The target was a DUF370 domain-containing protein from Eubacteriales, or possibly one domain of it, and the binder was a nanobody. The structures and outcomes described here came from computation rather than measurement, and remain unverified predictions.

Target sequence: MNIYFYKIKIVWVIDLYLHLGGDEIVNIKDIVAIMDIEKTTLSPLTREFLKMAEEEGFIKTIIDGEIPKSFIVAYKNGMQVIYLSPLSVTTLYRRYKKLEMLRRQAIG

Starting nanobody: QVQLVESGGGLVQAGGSLRLSCAASGFTVYIHSMRWYRQAPGKEREWVAAIIETIGRTYYADSVKGRFTISRDNAKNTVYLQMNSLKPEDTAVYYCNVRAGSDTTPSREYWGQGTQVTVSA

In silico complex, binder last:
Amino acid sequence: MNIYFYKIKIVWVIDLYLHLGGDEIVNIKDIVAIMDIEKTTLSPLTREFLKMAEEEGFIKTIIDGEIPKSFIVAYKNGMQVIYLSPLSVTTLYRRYKKLEMLRRQAIG
Amino acid sequence: QVQLVESGGGLVQAGGSLRLSCAASGFTVYIHSMRWYRQAPGKEREWVAAIIETIGRTYYADSVKGRFTISRDNAKNTVYLQMNSLKPEDTAVYYCNVRAGSDTTPSREYWGQGTQVTVSA
């Protein structure tokens, strides 16, 4: 009984971090979306979203001078941050899925 | 009827400057990015510079940073590559590349025929 209750509590407080490239990590609980820049910016809505994010100062470039392949929308402590990452969505989703698997195994 | 026409190539002495132009016409979909590549004889084509329109940023290969500047005139739908402090190793055919598409049309790459840049020692 105590082992199962304690295991559930540990899962609720376990922080798992996704590496976005360079020295940047983000808690997977704070991630709203991981988006391919080329594919998603074909939509005018995405282009408008990114333009507003730039104007509002929400954009954080992971590696200056490298062409980003993805952007990650995060919401941390009531604040929106949008990371421009040189890593592909394929790479980031693969890493994210692995972290989610570890989290699910810890609760089950 | 998509066309990319490069111009501005030529022969220049080391330390000199050239300005390349790429006129884009016939695009009916959104232009996502405009880029310059170059290919020296016997080498693979390499990326030089890019404008990523969707995020409004310019990017450069390490070998040209500080010497080359990419810019765009939206009114003329033309992209430029200002090349300063040219070196013999910059000798290559320079190609303009455009990626364009829409929500309903897959993105495609379009290439110009290239313009020769020759930098003499």

Numbering runs sequentially along each chain, not by an antibody scheme. The target's site combined a helical face, carrying Glu38, Thr41, Leu42, Arg47 and Leu50, with a strand at Thr61 and a loop from Asp64 to Pro68.

At the start, the binder's Arg35 (CDR1) and Arg99 (CDR3) formed salt bridges with target Glu38. Its CDR2 reached both the helical face and the loop, while framework Trp47 lay against target Ile67. Each mutant was compared with the baseline, the best design up to that point.

## Mutant 1: R57Y

The R57Y variant gained predicted affinity and became the baseline. In CDR2, Arg57 had formed a salt bridge with target Glu54 and touched Leu84. Tyrosine gave up the charge pairing but lay against both residues and reached target Ile59 too. A broad ring plausibly suited this partly greasy patch, although contacts around the target's loop also changed.

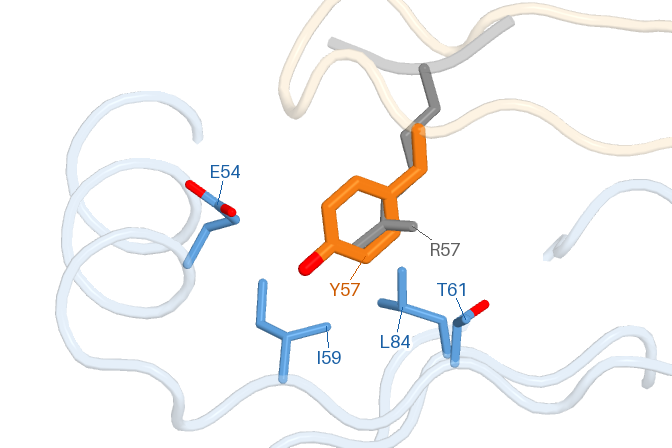
R57Y beside target Glu54, Ile59, Thr61 and Leu84, with the old side chain gray, the new one orange and target residues blue. Throughout, dashed lines are the polar contacts of just the one model drawn; the discussion ignores those that don't recur across predictions.

## Mutant 2: Y57N

The Y57N variant's predicted grip was far looser than before. Tyr57 had covered target Glu54, Ile59 and Leu84, whereas the asparagine version could not be placed reliably on the target. A short, polar amide probably could not stand in for the ring here, so tyrosine stayed.

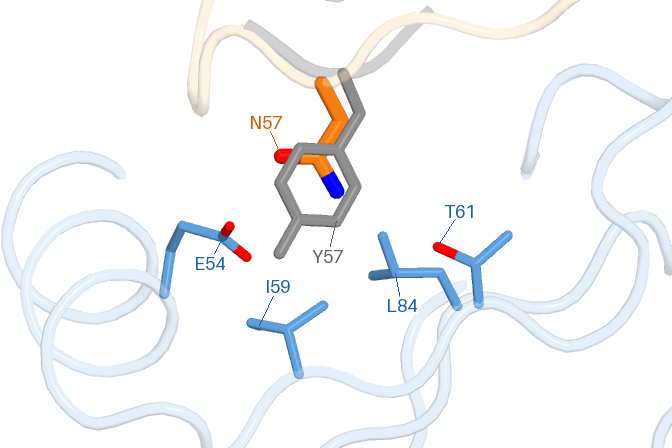
Y57N with target Glu54, Ile59, Thr61 and Leu84.

## Mutant 3: I52Y and S102K

With I52Y in CDR2 and S102K in CDR3, the binder was a weaker predicted hit than the baseline. Ile52 had only grazed target Ile67 and Pro68. Tyrosine pressed against both, reached Ile37 and hydrogen-bonded to the Pro68 backbone. Position 102 merely brushed target Leu42 before and after. The added contacts did not explain the decline, though binder Tyr59 lost its hydrogen bond to target Thr61. Neither replacement was kept.

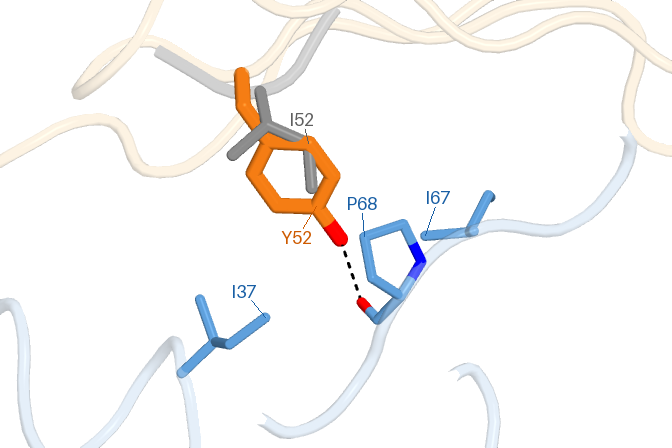
I52Y with target Ile37, Ile67 and Pro68.

## Mutant 4: V29T and G101P

For the variant with V29T and G101P, the computed strength of binding grew, and both replacements entered the baseline. Position 29 in CDR1 made no lasting target contact either way. In CDR3, Pro101 rested on target Leu42, which glycine had only skimmed, and binder Pro106 picked up target Lys39. Proline offers a nonpolar ring and a stiffer backbone, which may have helped, but neither replacement was tested alone.

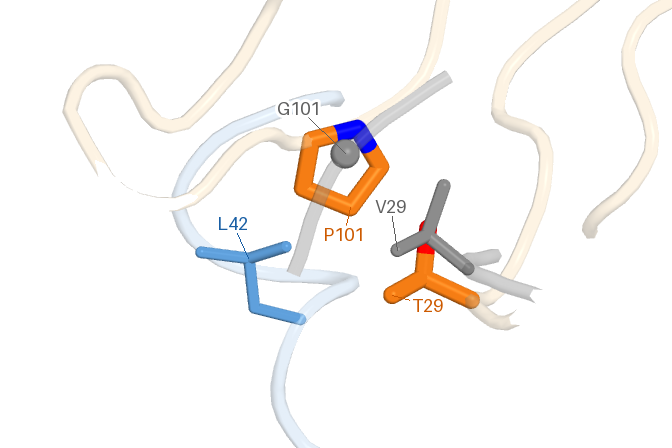
G101P and V29T, with target Leu42.

## Mutant 5: S33E, Y59K and R99N

The variant carrying S33E, Y59K and R99N lost much of its predicted affinity, had no dependable bound arrangement and was dropped. Binder Ser33 had sat near target Glu38, Arg99 had paired with that acid, and Tyr59 had leaned on target Pro68. Adding a negative charge near Glu38, removing a positive one and losing an aromatic ring could each have hurt.

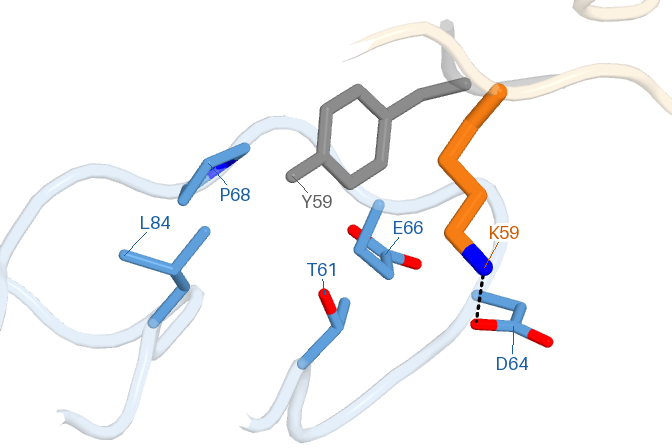
Y59K with target Thr61, Asp64, Glu66, Pro68 and Leu84.

## Mutant 6: H32I and T54I

With H32I and T54I, the modelled grip was far looser, and the baseline stood. His32 in CDR1 had contacted target Glu38 and Leu42, while Thr54 in CDR2 had met target Thr41 and Arg47. Both replacements exchanged a polar side chain for a hydrocarbon, but with no credible complex to inspect, their effects could not be separated.

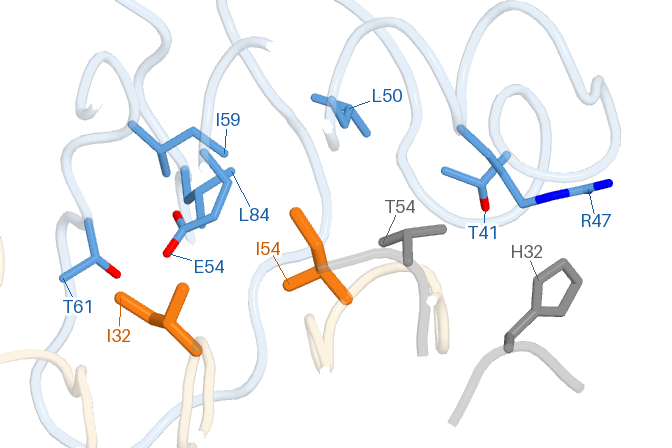
T54I and H32I, with target residues including Thr41, Arg47 and Leu50.

## Mutant 7: H32D, Y59I and P101D

The binder with H32D, Y59I and P101D was a far weaker predicted hit and was set aside. The old residues had touched target Glu38, Pro68 and Leu42, respectively, and the mutant's placement was uncertain. Aspartates would put negative charge beside an acid and a greasy leucine, a likely mismatch, while isoleucine lacks tyrosine's flat face.

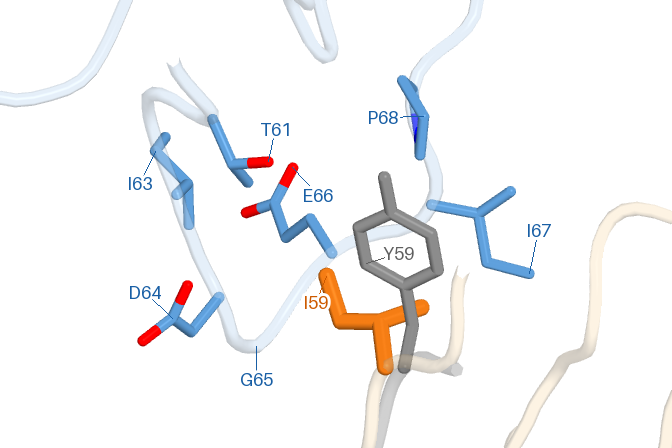
Y59I, laid onto the earlier design's pose, with target Thr61 and the stretch from Ile63 to Pro68.

## Mutant 8: Y57K

For the Y57K variant, the predicted strength of binding shrank sharply, so Tyr57 remained. Lysine formed a salt bridge with target Glu54 but gave up the ring's contact with Leu84. The binder shifted, with CDR1 gaining contacts on the helical face as Trp47 and Ala50 left target Ile67 and Tyr59 left target Pro68. The new charge pair apparently could not repay that lost packing.

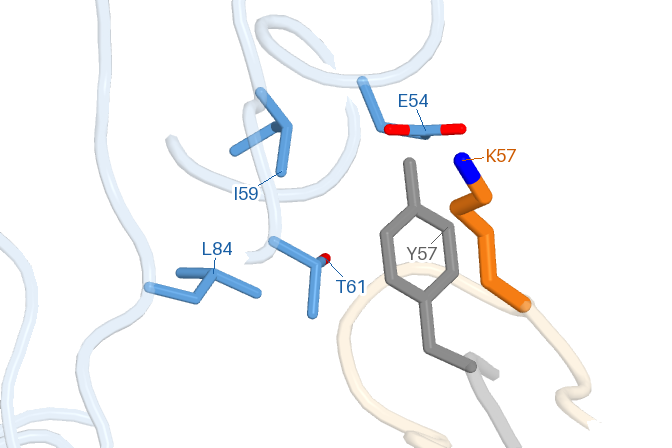
Y57K with target Glu54, Ile59, Thr61 and Leu84.

## Mutant 9: Y30M and Y57E

The variant with Y30M and Y57E lost a great deal of computed affinity and was discarded. Tyr30 in CDR1 had rested on target Arg47, and Tyr57 on target Glu54 and Leu84. No trustworthy complex emerged without them. Glu57 might have repelled the target's Glu54, and methionine offered no ring for the arginine to lie against.

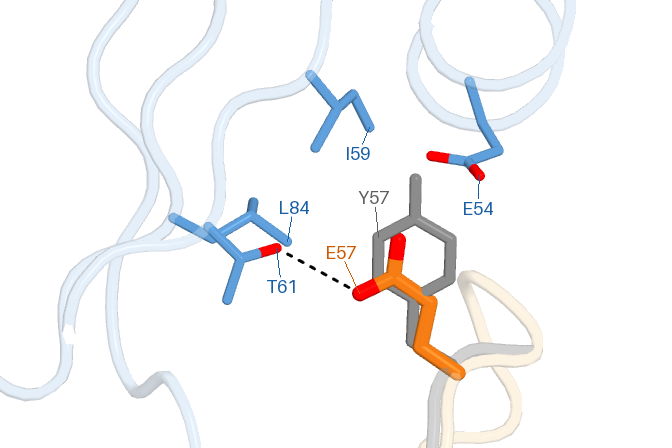
Y57E with target Glu54, Ile59, Thr61 and Leu84.

## Mutant 10: T54I and I55V

With T54I and I55V in CDR2, the predicted grip was tighter than before, and the pair joined the baseline. Ile54 kept threonine's contacts with target Thr41 and Arg47 and added Leu50 and Lys51. Position 55 moved from target Leu50 to Glu54 and Leu84. Binder Ile52 also settled on target Pro68, and Tyr59 regained its hydrogen bond to target Thr61.

The two nonpolar side chains may have shared this surface more snugly. In hindsight, H32I looked the likelier problem in mutant 6, unless Ile54 needed the smaller valine beside it.

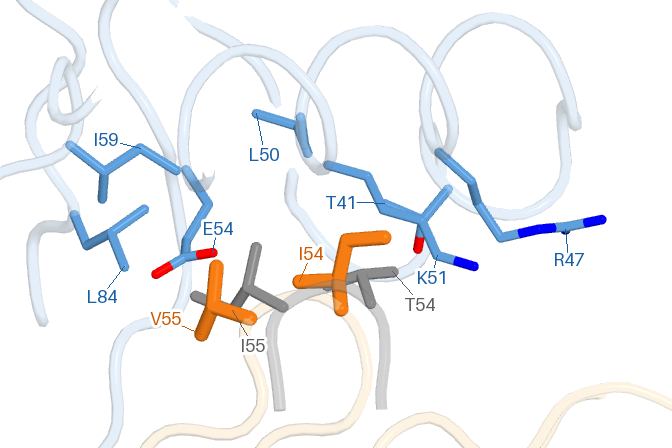
T54I and I55V, with target residues including Thr41, Arg47, Leu50, Lys51, Glu54 and Leu84.

## Mutant 11: Y30T, V55I and Y59R

The binder with Y30T, V55I and Y59R was a much weaker predicted hit, with no convincing position on the target, and was not kept. Tyr30 had contacted target Arg47, Val55 had met target Glu54 and Leu84, and Tyr59 had bridged target Thr61 and Pro68. Losing two rings was a plausible cause, though crowding at position 55 could have contributed.

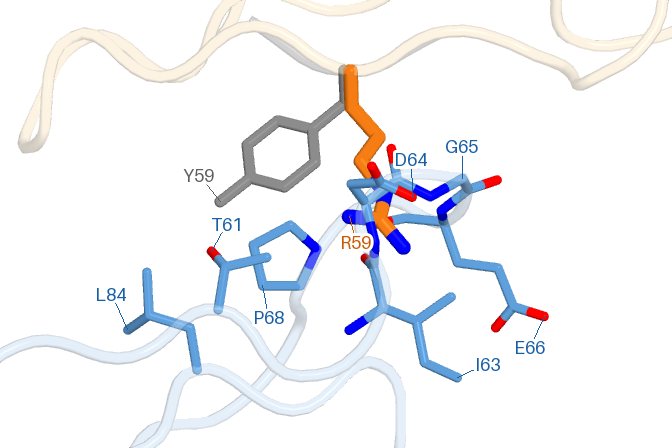
Y59R, laid onto the earlier design's pose, with target residues including Thr61, Asp64, Glu66 and Pro68.

## Mutant 12: I52V and Y57L

With I52V and Y57L, the modelled strength of binding shrank, leaving the baseline unchanged. Val52 only grazed target Ile67 and Pro68, where isoleucine had sat firmly. Leu57 skimmed target Thr61, surrendering tyrosine's hydrogen bond to Glu54 and its packing against Glu54, Ile59 and Leu84. Both side chains were still hydrophobic but seemed too small to preserve those contacts.

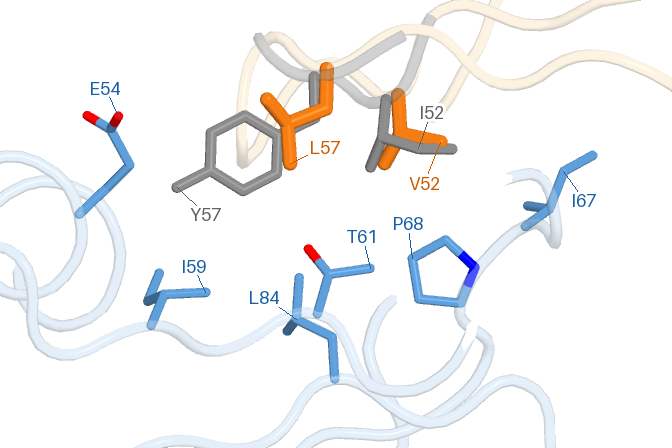
Y57L and I52V, with target Glu54, Ile59, Thr61, Ile67, Pro68 and Leu84.

## Mutant 13: H32Y and R99K

The variant with H32Y and R99K lost predicted affinity and was dropped. Tyr32 kept histidine's contact with target Glu38 and added Leu42, while Lys99 preserved the salt bridge to Glu38. These local contacts did not account for the loss. Changes elsewhere may have mattered, as binder Pro106 left target Lys39 and Leu42, and binder Val55 left target Leu84.

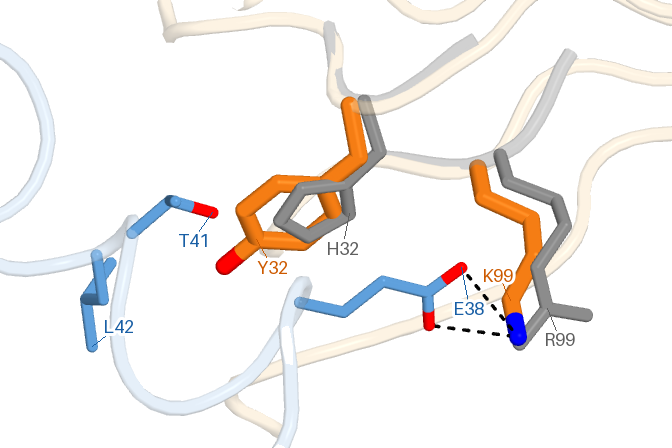
H32Y and R99K, with target Glu38, Thr41 and Leu42.

## Mutant 14: I52S, R99H and P106E

With I52S, R99H and P106E, the computed grip was far looser, and no reliable complex formed, so the baseline held. Ile52 had covered target Ile67 and Pro68, Arg99 had paired with target Glu38, and Pro106 had touched target Lys39 and Leu42. Serine and glutamate are poor partners for greasy surfaces, and histidine is mostly uncharged, so several contacts may have failed together.

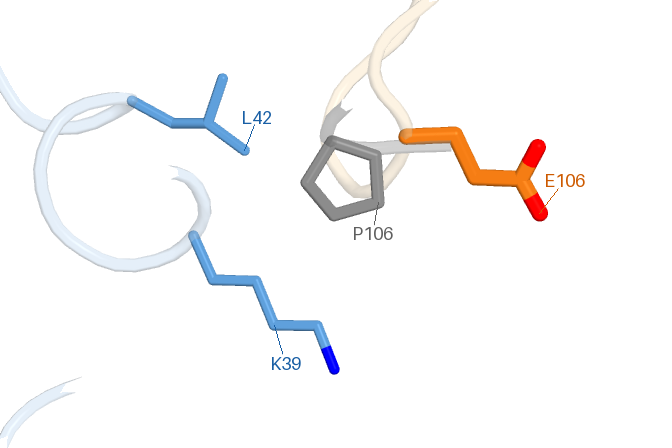
P106E with target Lys39 and Leu42.

## Mutant 15: Y30H and Y57W

The binder with Y30H and Y57W was a weaker predicted hit and was passed over. His30 still lay against target Arg47. Trp57 retained tyrosine's contacts, including the hydrogen bond to target Glu54, and added Thr61. However, binder Tyr59 lost its hydrogen bond to that threonine, and binder Val55 lost target Leu84. The larger ring may have displaced its neighbors, though a cost from His30 could not be excluded.

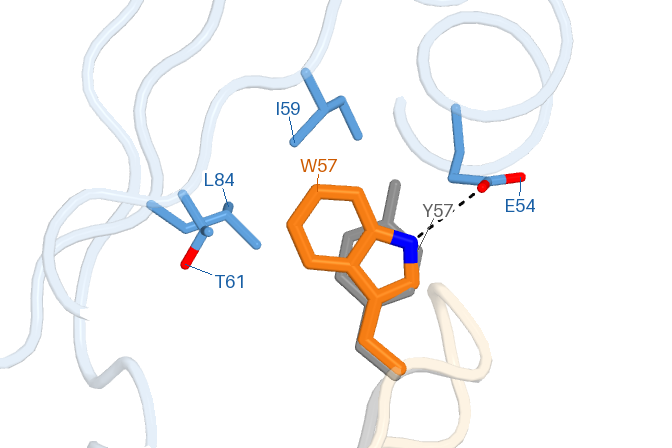
Y57W with target Glu54, Ile59, Thr61 and Leu84.

## Mutant 16: Y57K, P101G and P106G

For the variant with Y57K, P101G and P106G, the predicted strength of binding grew, making it the baseline. Lys57 abandoned target Glu54, Ile59 and Leu84 and only brushed Thr61 and Asp64. Both glycines skimmed target Leu42, where the prolines had packed. The binder shifted, bringing Tyr59 against target Gly65, Glu66 and Ile67, while Arg35 lost its salt bridge to target Glu38.

Y57K alone had fared badly on an earlier baseline, so context evidently mattered. A more flexible CDR3, or the intervening CDR2 replacements, may have allowed a different fit, but the contacts did not settle this.

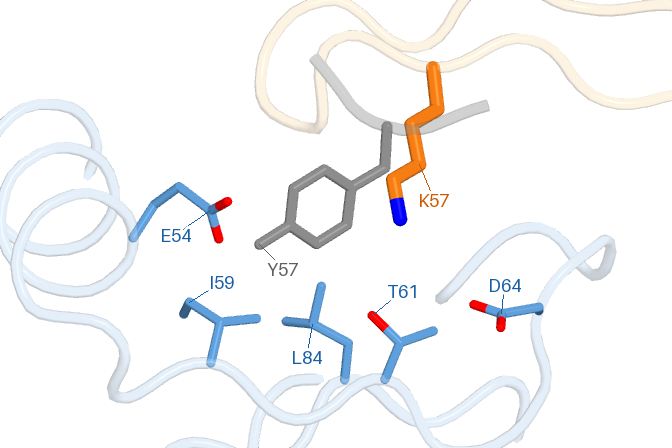
Y57K with target Glu54, Ile59, Thr61, Asp64 and Leu84.

## What the target wanted

Mutant 16 was the best design overall, with a confidently modelled interface and far better predicted binding than the start. It differed from the start by V29T, T54I, I55V, R57K and P106G.

Final nanobody: QVQLVESGGGLVQAGGSLRLSCAASGFTTYIHSMRWYRQAPGKEREWVAAIIEIVGKTYYADSVKGRFTISRDNAKNTVYLQMNSLKPEDTAVYYCNVRAGSDTTGSREYWGQGTQVTVSA

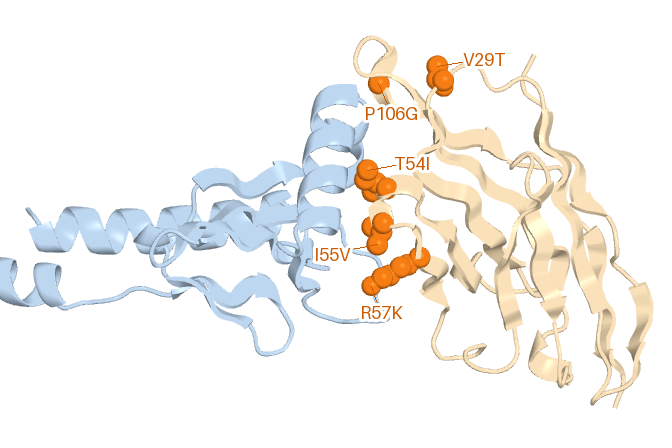
The final complex, with the target pale blue, the binder pale orange and side chains that differ from the start as orange spheres.

The predictions favored aromatic and nonpolar cover for the target's loop. Binder Tyr59 spanned target Gly65 to Pro68, binder Trp47 and Ile52 met Ile67, and binder Val55 met Pro68. On the helical face, they favored a branched hydrophobic residue at binder position 54, against target Thr41, Arg47 and Leu50, with Tyr30 also on Arg47. Target Glu38 was best served by the binder's positive Arg99, alongside His32 and a hydrogen bond from Ser107, while binder Asp103 rested on target Leu42 and Ser43.

Position 57 depended on the pose, with tyrosine favored in the earlier fit and lysine accommodated in the final one. The predictions argued against asparagine there and, less firmly because the replacements came in groups, against removing Tyr59, resizing Ile52, neutralizing Arg99 or placing acids near target Glu38. Extra contacts at one position were no guarantee of better predicted binding when others slipped elsewhere.